Replacements in a nanobody against a RelE/ParE family toxin

A glutamate on a helix of the target stood out at this site, where the starting nanobody met it with arginine, histidine and isoleucine side chains. Leucines, alanines, a proline and further acidic residues lay around it. The target was a type II toxin-antitoxin system RelE/ParE family toxin from Acidobacteriota. All structures and binding effects described here were computed, and none was measured.

Target sequence: MRRLFLLTPEAKSDLEQILLDIAEDSPDTAERLRQEFYEGLQSLGRLPGIGHYHDELLSRKYRFWNFYSYVVAYVWEARPIQVISVVHGARDLAVFFNLRVGQDT

Starting nanobody: QVQLVESGGGLVQPGGSLRLSCAASGFTYRIPIFYWVRQAPGKGPEWLSHMRLVGGRTKYTDSVKGRFTISRDNAKNTLYLQMNSLKPDDTAVYYCVALEVGLYLTKYWGQGTQVTVSS

Structure prediction before any mutation:
Amino acid sequence: MRRLFLLTPEAKSDLEQILLDIAEDSPDTAERLRQEFYEGLQSLGRLPGIGHYHDELLSRKYRFWNFYSYVVAYVWEARPIQVISVVHGARDLAVFFNLRVGQDT
Amino acid sequence: QVQLVESGGGLVQPGGSLRLSCAASGFTYRIPIFYWVRQAPGKGPEWLSHMRLVGGRTKYTDSVKGRFTISRDNAKNTLYLQMNSLKPDDTAVYYCVALEVGLYLTKYWGQGTQVTVSS
């Protein structure tokens, strides 16, 4: 079966830290959320255009998709789509993305 | 083969103390979170305490806070639960649980050790 999405190493690390924070209180909740997230990413890979642009954060190479309070950034025209981050929406997103993408030199 | 072995259970009078140990073996990498869980007869499991490897964060359920202390010895790959001021309500089988992060979040359970608090 063709893969619909990829997580960059940094996005994998983002997700692991989020899941570990949740798992401290409830491992079962963390596993359910992991399953829901992967199912959401499968849907996103089937219809990459459902995410939104945020021109103030990143170029239109990237789209943004909300999953609960988290913001998922991905390269939406790549096949499979390439997820570059999973970040809580309350963080300073401009700083976060400047560090994540601005360091690709 | 991953394995968790609890020990240190037994019979103790109310107000007494016990120290439980959980020896972990067969894990390739460090365990990100350990838990202590107990199950009294006829009741569901109660998640008592956990210890996160990174940062050493610990948390306790209200019923044991101030009486029980979780700790670990990374060199021996061993988790501990120091139980003080024991009450009859603490009577249960005590389990060590390790969380592993891989393709799935997998819980590994020990066999359990019996703690009985009785006059």

Numbering runs sequentially along each chain, not by an antibody scheme, and the target glutamate is Glu24. Replaced residues always belong to the binder, and the partners they touch belong to the target.

1. The first mutant combined isoleucine 33 to methionine, arginine 52 to methionine, arginine 57 to lysine and leucine 103 to glutamine. In CDR1, Ile33 had rested on Leu20, Ala23 and Glu24. Both CDR2 arginines had paired with Asp21 and Glu24, with Arg52 also reaching Gln17 and Leu20. In CDR3, the Leu103 backbone had hydrogen-bonded to Arg34. Predicted binding was far weaker than at the start, and no reliable pose emerged. Losing positive charge beside the acidic patch may have contributed.

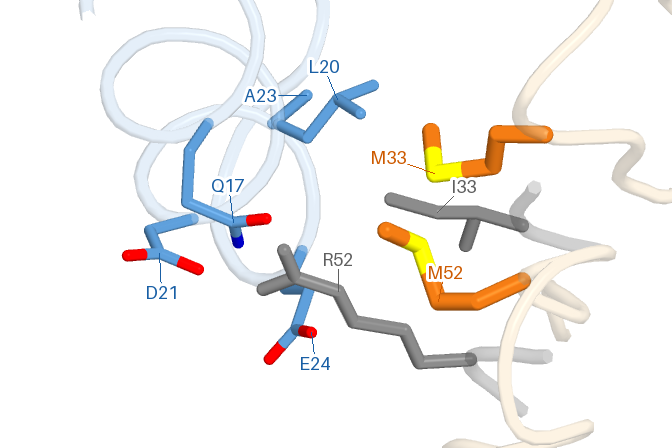
Arginine 52 to methionine and isoleucine 33 to methionine near target Leu20, Asp21 and Glu24, with old side chains gray, new ones orange and target residues blue. Each close-up shows one of several predicted models, with close polar atoms joined by dashes; the text goes by what most predictions agree on, which may be fewer bonds.

2. Histidine 50 to methionine was paired with leucine 103 to valine. His50, in CDR2, had lain against Glu24 and hydrogen-bonded to its backbone, while Leu103 had its backbone bond to Arg34. Predicted affinity increased, making this the best design so far, and both replacements were carried forward. Met50 still touched Glu24, and Val103 kept the backbone bond. Binder Lys59 gained a salt bridge to Glu24, and binder Leu105 settled against Glu31. Flexible methionine may have eased the lysine's approach, though neither replacement was tested alone.

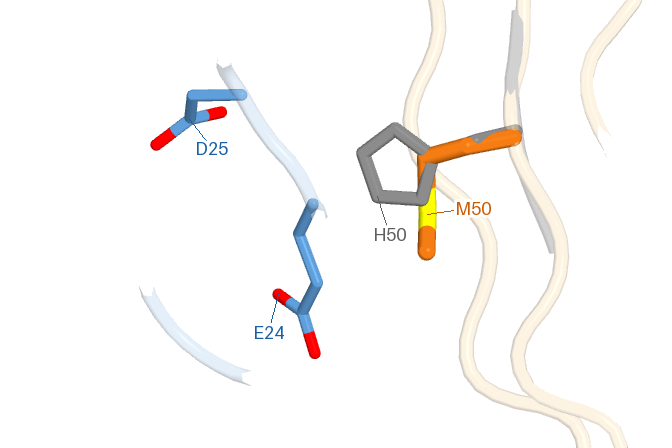
Histidine 50 to methionine beside target Glu24 and Asp25.

3. Arginine 30 to glycine came with valine 101 to isoleucine. Arg30 had formed a salt bridge with Glu16, and Val101 had grazed Glu16 and Leu20. Computed binding went down relative to mutant 2. Ile101 sat against Leu20, but Gly30 had no lasting contact, and binder Tyr104 came off Arg34. The added packing apparently did not repay those losses.

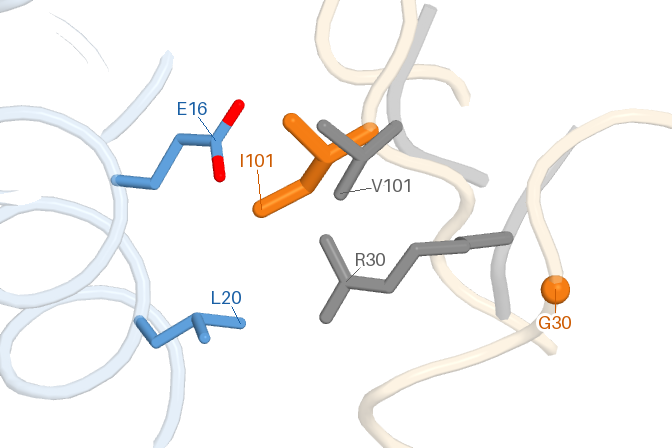
Valine 101 to isoleucine and arginine 30 to glycine, with target Glu16 and Leu20.

4. The replacements were arginine 30 to proline, tyrosine 35 to asparagine, leucine 99 to isoleucine and tyrosine 104 to threonine. Arg30 had paired with Glu16, and Tyr35 had hydrogen-bonded to the Ala23 backbone while leaning on Pro27. Leu99 had skimmed Leu20, Ala23 and Pro27, and Tyr104 had covered Glu31 and Arg34. The predicted effect was strongly negative, and the binder could not be placed with confidence. Asparagine was probably too short to stand in for Tyr35, and proline may have distorted CDR1.

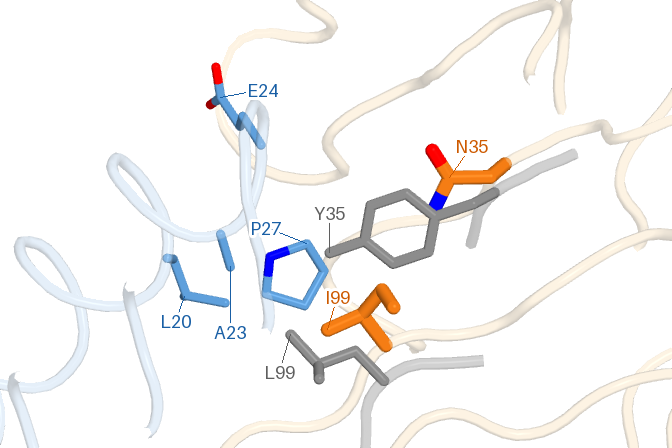
Leucine 99 to isoleucine and tyrosine 35 to asparagine near target Leu20, Ala23 and Pro27.

5. This mutant carried tyrosine 35 to phenylalanine, methionine 50 to asparagine, arginine 57 to asparagine and leucine 105 to histidine. Tyr35 had held Ala23 and Pro27, Met50 and Arg57 had engaged Glu24, and Leu105 had nestled among Leu19, Ala30 and Glu31. Predicted affinity decreased sharply, leaving no trustworthy pose. Plausible causes were the missing tyrosine hydroxyl, the lost charge and a polar ring in a largely nonpolar spot.

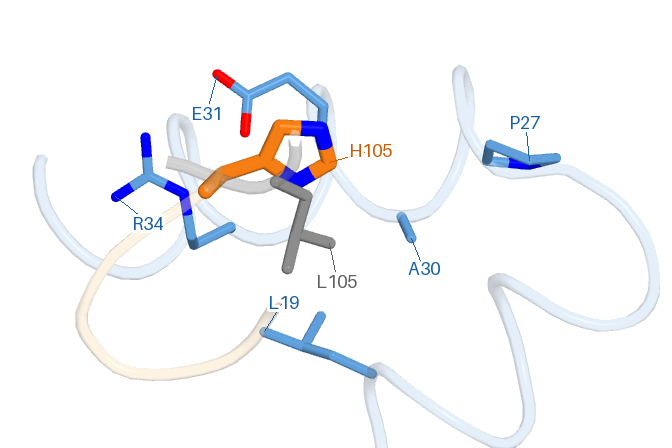
Leucine 105 to histidine among target Leu19, Ala30 and Glu31.

6. Arginine 30 to isoleucine, isoleucine 33 to leucine, arginine 52 to aspartate and leucine 105 to tyrosine were made together. Arg30 had reached Glu16, Ile33 the surface around Ala23, and Leu105 the patch at Leu19 and Ala30. Arg52 had bonded to Gln17, Asp21 and Glu24. Predicted binding was greatly reduced, and the pose was uncertain. The target's acids would probably repel aspartate, and tyrosine may have been too bulky.

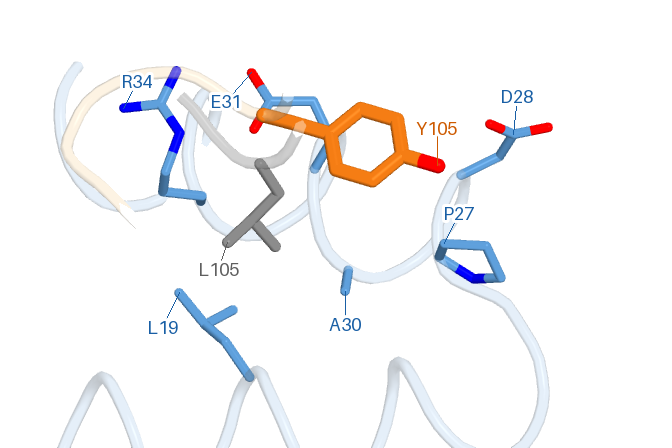
Leucine 105 to tyrosine, laid onto the earlier design's pose, near target Leu19, Ala30 and Glu31.

7. The next mutant combined proline 32 to lysine, phenylalanine 34 to methionine, glycine 102 to threonine and tyrosine 104 to glutamate. Pro32 had touched Leu20, and Tyr104 had lain on Glu31 and Arg34, while Phe34 and Gly102 had no stable partners. Predicted binding was stronger than for mutant 2, and all four replacements were kept in the best design so far. Lys32 stayed on Leu20, Thr102 brushed Glu16 and Leu19, and Glu104 only grazed Arg34. Binder Val103 gained packing against Lys12 and Leu15, although binder Arg52 released Gln17 and Asp21, and binder Leu105 lost its backbone bond to Glu31. CDR3 may have seated better, but no single replacement could be credited.

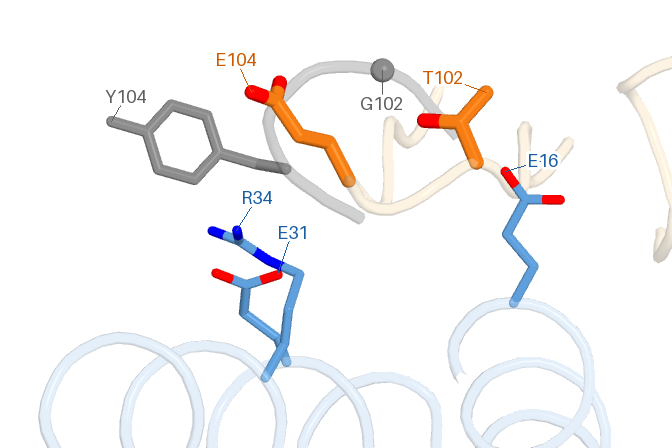
Tyrosine 104 to glutamate and glycine 102 to threonine, with target Glu16, Glu31 and Arg34.

8. Methionine 50 to histidine was joined by threonine 102 to serine, leucine 105 to isoleucine and threonine 106 to isoleucine. Met50 had rested on Glu24, Thr102 had brushed Glu16 and Leu19, Leu105 had contacted Leu19, Ala30 and Glu31, and Thr106 had no regular partner. Against mutant 7, computed binding went down steeply. His50 hydrogen-bonded to Glu24, but binder Lys59 lost that residue, Ile105 lost Glu31, and binder Val101 and Val103 left Glu16 and Leu15, respectively. The altered side chains may have shifted CDR3 unfavorably.

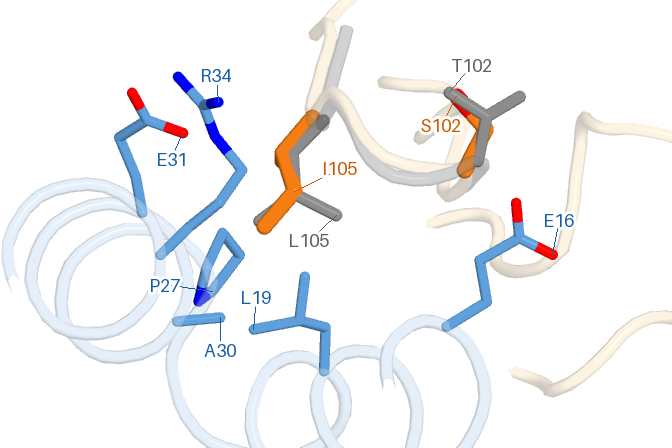
Leucine 105 to isoleucine and threonine 102 to serine near target Glu16, Leu19, Ala30 and Glu31.

9. The replacements were methionine 50 to histidine, valine 103 to leucine, leucine 105 to isoleucine and lysine 107 to arginine. Met50 had touched Glu24, Val103 had met Lys12 and Leu15, Leu105 had occupied the Leu19 patch, and Lys107 had paired with Asp28. Predicted affinity decreased. Yet Leu103 additionally reached Leu7, Glu16 and Arg34, Ile105 kept its predecessor's partners, and Arg107 added Pro27. Losses elsewhere, including binder Ile33 from Ala23 and binder Val101 from Glu16, may have outweighed these gains.

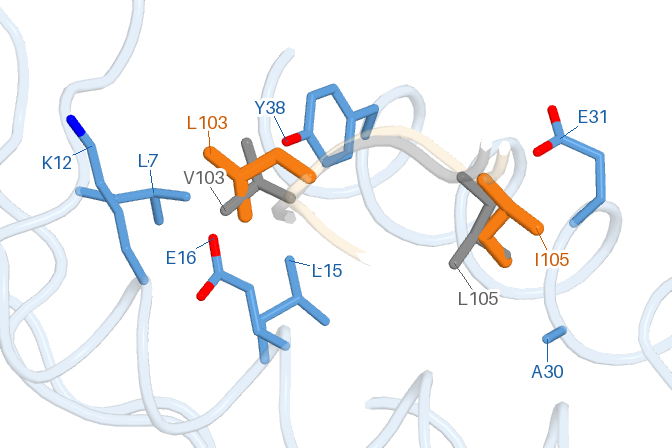
Valine 103 to leucine and leucine 105 to isoleucine, with target Leu7, Lys12, Leu15 and Ala30.

10. This mutant took tyrosine 35 to arginine, lysine 59 to arginine, valine 101 to leucine and glutamate 104 to leucine. Tyr35 had spanned Ala23 and Pro27, Lys59 had bridged to Glu24 and Asp25, Val101 had lain on Glu16 and Leu20, and Glu104 had skimmed Arg34. Predicted binding was much weaker, with no dependable pose. Arginine probably could not reproduce the fit of the tyrosine ring on Pro27, though the other replacements may have shared the cost.

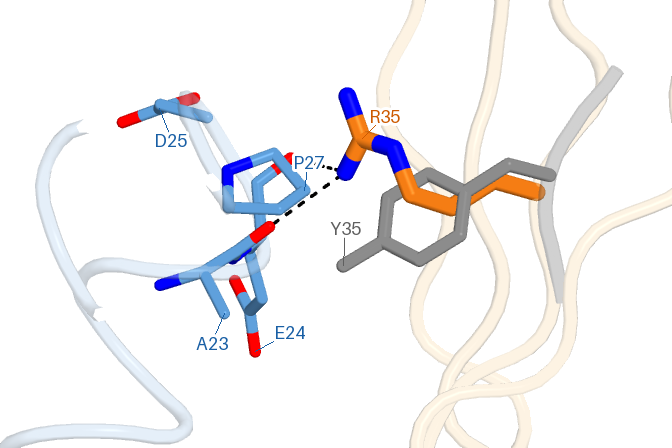
Tyrosine 35 to arginine beside target Ala23, Glu24, Asp25 and Pro27.

11. Isoleucine 33 to leucine, methionine 50 to histidine, glutamate 104 to aspartate and lysine 107 to tyrosine came together. Ile33 had covered Leu20, Ala23 and Glu24, and Met50 had touched Glu24. Glu104 had grazed Arg34, and Lys107 had paired with Asp28. The predicted effect was large and negative. Asp104 gained a salt bridge to Arg34, but Tyr107 traded Asp28 for packing on Pro27, and Leu33 missed Ala23. The lost charge at 107 and the return of His50 were the likeliest causes.

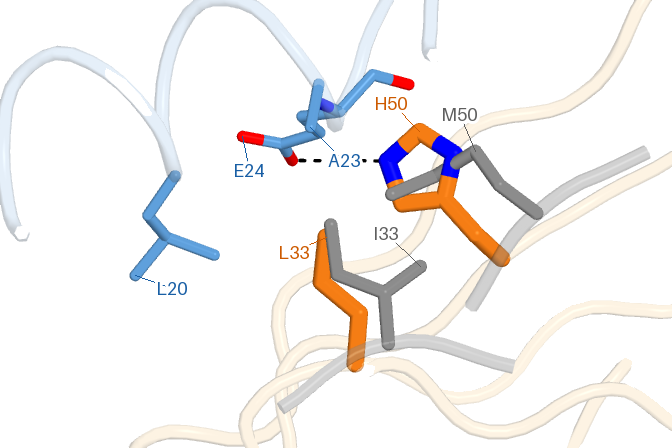
Isoleucine 33 to leucine and methionine 50 to histidine against target Leu20, Ala23 and Glu24.

12. Valine 103 to isoleucine accompanied leucine 105 to valine. Val103 had contacted Lys12 and Leu15, and Leu105 had contacted Leu19, Ala30 and Glu31. Predicted binding was reduced. Ile103 made backbone hydrogen bonds to Glu16 and Arg34 but left Leu15, and the shorter Val105 no longer reached Ala30. The lost nonpolar packing may have mattered more than the new bonds.

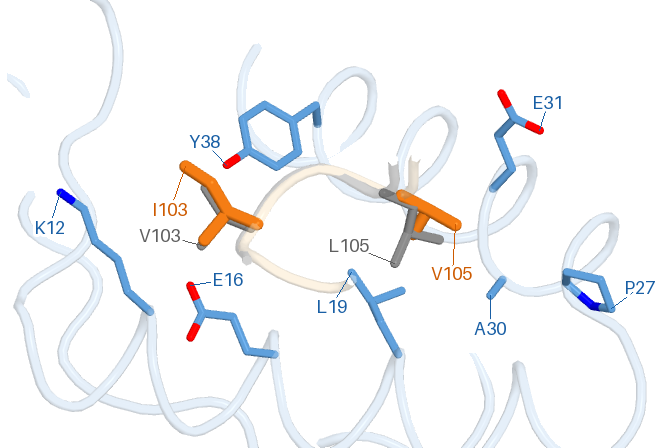
Valine 103 to isoleucine and leucine 105 to valine near target Lys12, Glu16, Leu19 and Ala30.

13. The mutant combined isoleucine 33 to leucine, methionine 50 to histidine, valine 54 to glutamate and threonine 106 to isoleucine. Ile33 had lain across Leu20, Ala23 and Glu24, and Met50 against Glu24, while Val54 and Thr106 had no persistent contacts. Computed binding went down. Leu33 kept the same partners, and Glu54 and Ile106 found none. His50 bonded to the Glu24 backbone, and binder Lys59 again lost Glu24. Histidine may have fitted less well than methionine, or the added negative charge may have been unfavorable near an acidic surface.

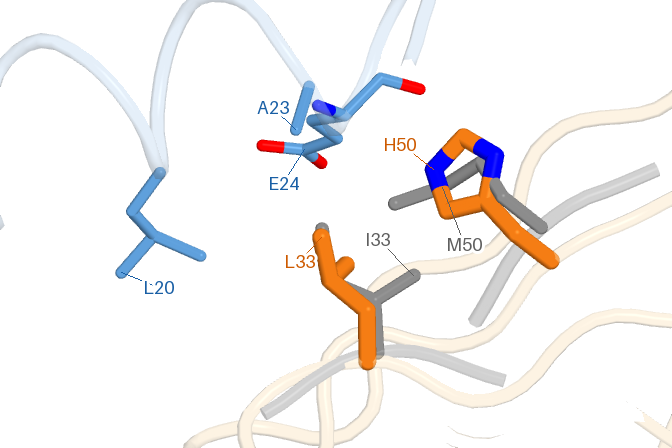
Target Leu20, Ala23 and Glu24 with the replacements isoleucine 33 to leucine and methionine 50 to histidine.

14. The replacements were tyrosine 35 to threonine, arginine 52 to glycine, valine 103 to glycine and leucine 105 to aspartate. Tyr35 had held Ala23 and Pro27, Arg52 had engaged Leu20 and Glu24, Val103 had met Lys12 and Leu15, and Leu105 had filled the Leu19 patch. Predicted affinity decreased, and the binder adopted a different pose. Thr35 and Asp105 had no firm contacts, Gly52 brushed Glu16 and Leu20, and Gly103 just reached Tyr38. Too little packing probably remained to hold the earlier orientation.

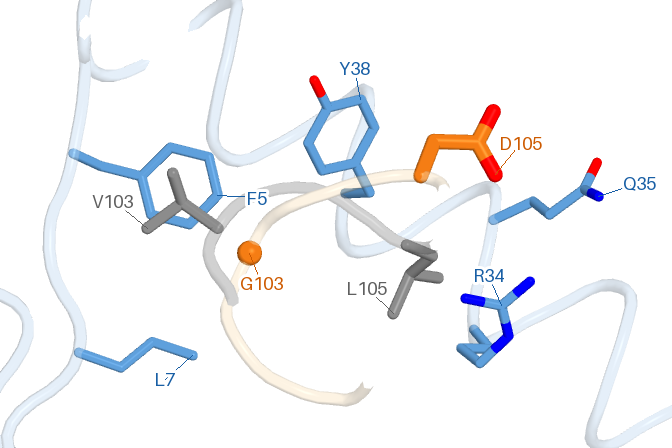
Valine 103 to glycine and leucine 105 to aspartate, with the old binder laid onto the new pose, near target Leu7, Arg34 and Tyr38.

15. Leucine 99 to phenylalanine, valine 103 to tryptophan, glutamate 104 to tyrosine and lysine 107 to arginine were tried together. Leu99 had lightly touched Ala23, as Glu104 had Arg34. Val103 had rested on Lys12 and Leu15, and Lys107 had paired with Asp28. Predicted binding was weaker. Phe99 nevertheless covered Ala23 and Pro27, Trp103 spread over Leu7, Leu15, Arg34 and Tyr38, and Arg107 bridged to Asp28 and Glu31. These richer contacts did not explain the result.

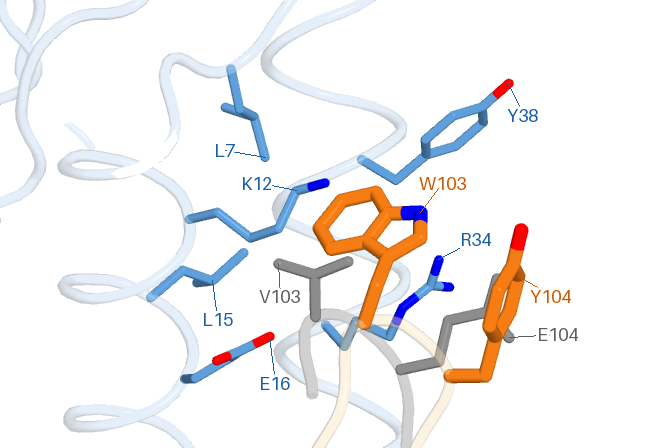
Valine 103 to tryptophan and glutamate 104 to tyrosine among target Leu7, Leu15, Arg34 and Tyr38.

16. Arginine 30 to asparagine was paired with threonine 106 to isoleucine. In the best design so far, neither old residue had a lasting target contact. Predicted binding was essentially unchanged, and the replacements were not kept. The new residues also stayed clear of the target, suggesting that both positions were tolerant in this design.

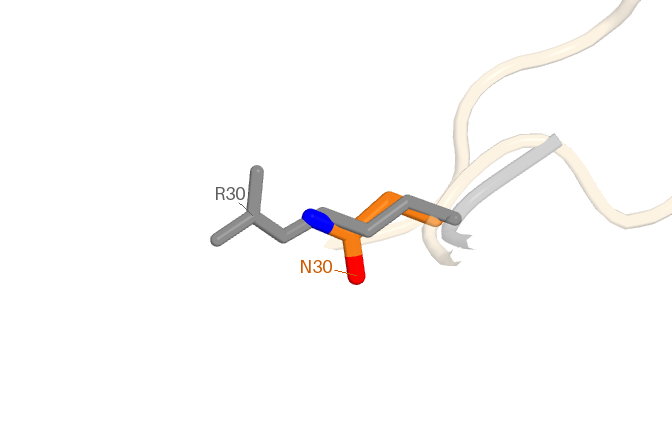
Arginine 30 to asparagine, with no target residue near enough to draw.

17. Isoleucine 33 to leucine came with threonine 106 to isoleucine. Ile33 had covered Leu20, Ala23 and Glu24, and Thr106 had no partner. The predicted effect was about neutral, and neither replacement was kept. Leu33 covered the same surface, although binder Arg52 stopped packing against Glu24 and binder Lys59 lost its salt bridge there. This pointed to His50 or Glu54 as the cost in mutant 13, and suggested that losing the Lys59 bridge could not alone explain the histidine mutants.

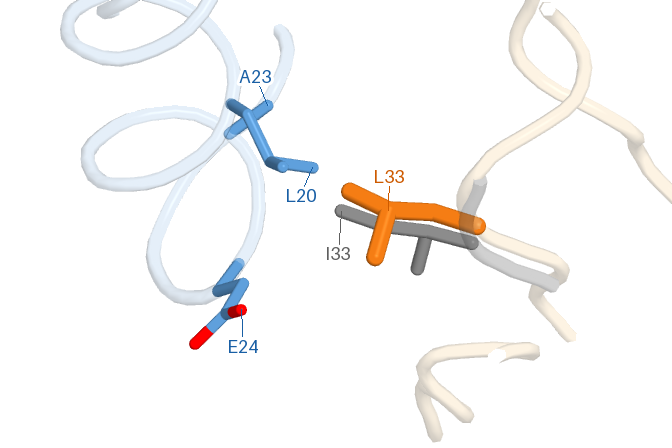
Isoleucine 33 to leucine beside target Leu20, Ala23 and Glu24.

Mutant 7 was the best design overall, with predicted binding far stronger than at the start and a moderately confident modelled interface. It carried histidine 50 to methionine and leucine 103 to valine from mutant 2, plus proline 32 to lysine, phenylalanine 34 to methionine, glycine 102 to threonine and tyrosine 104 to glutamate.

Final nanobody: QVQLVESGGGLVQPGGSLRLSCAASGFTYRIKIMYWVRQAPGKGPEWLSMMRLVGGRTKYTDSVKGRFTISRDNAKNTLYLQMNSLKPDDTAVYYCVALEVTVELTKYWGQGTQVTVSS

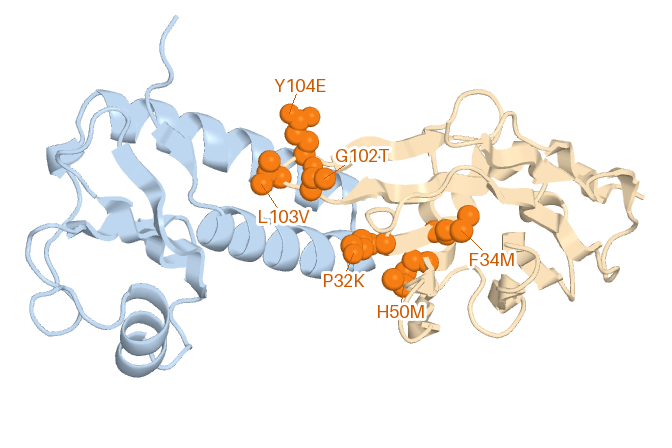
The whole final complex, with the target pale blue, the binder pale orange and side chains that differ from the start as orange spheres.

The predictions favored a binder that met the target's acids with positive charge: Arg52, Arg57 and Lys59 at Glu24, Lys59 also at Asp25, and Lys107 at Asp28. They favored Tyr35 for its hydrogen bond to the Ala23 backbone and its ring on Pro27, which binder framework Trp47 also touched. The remaining packing came largely from moderately sized nonpolar side chains: isoleucine or leucine at 33 and Val101 over Leu20, Met50 against Glu24, Val103 at Lys12 and Leu15, and Leu105 at Leu19 and Ala30. Binder positions 30 and 106 appeared flexible in the final design.

The predictions disfavored mutants that removed those positive charges, replaced Tyr35 or Leu105, restored His50 or enlarged Val103, even when new contacts formed. Because replacements always came in groups, each of these preferences remains an inference.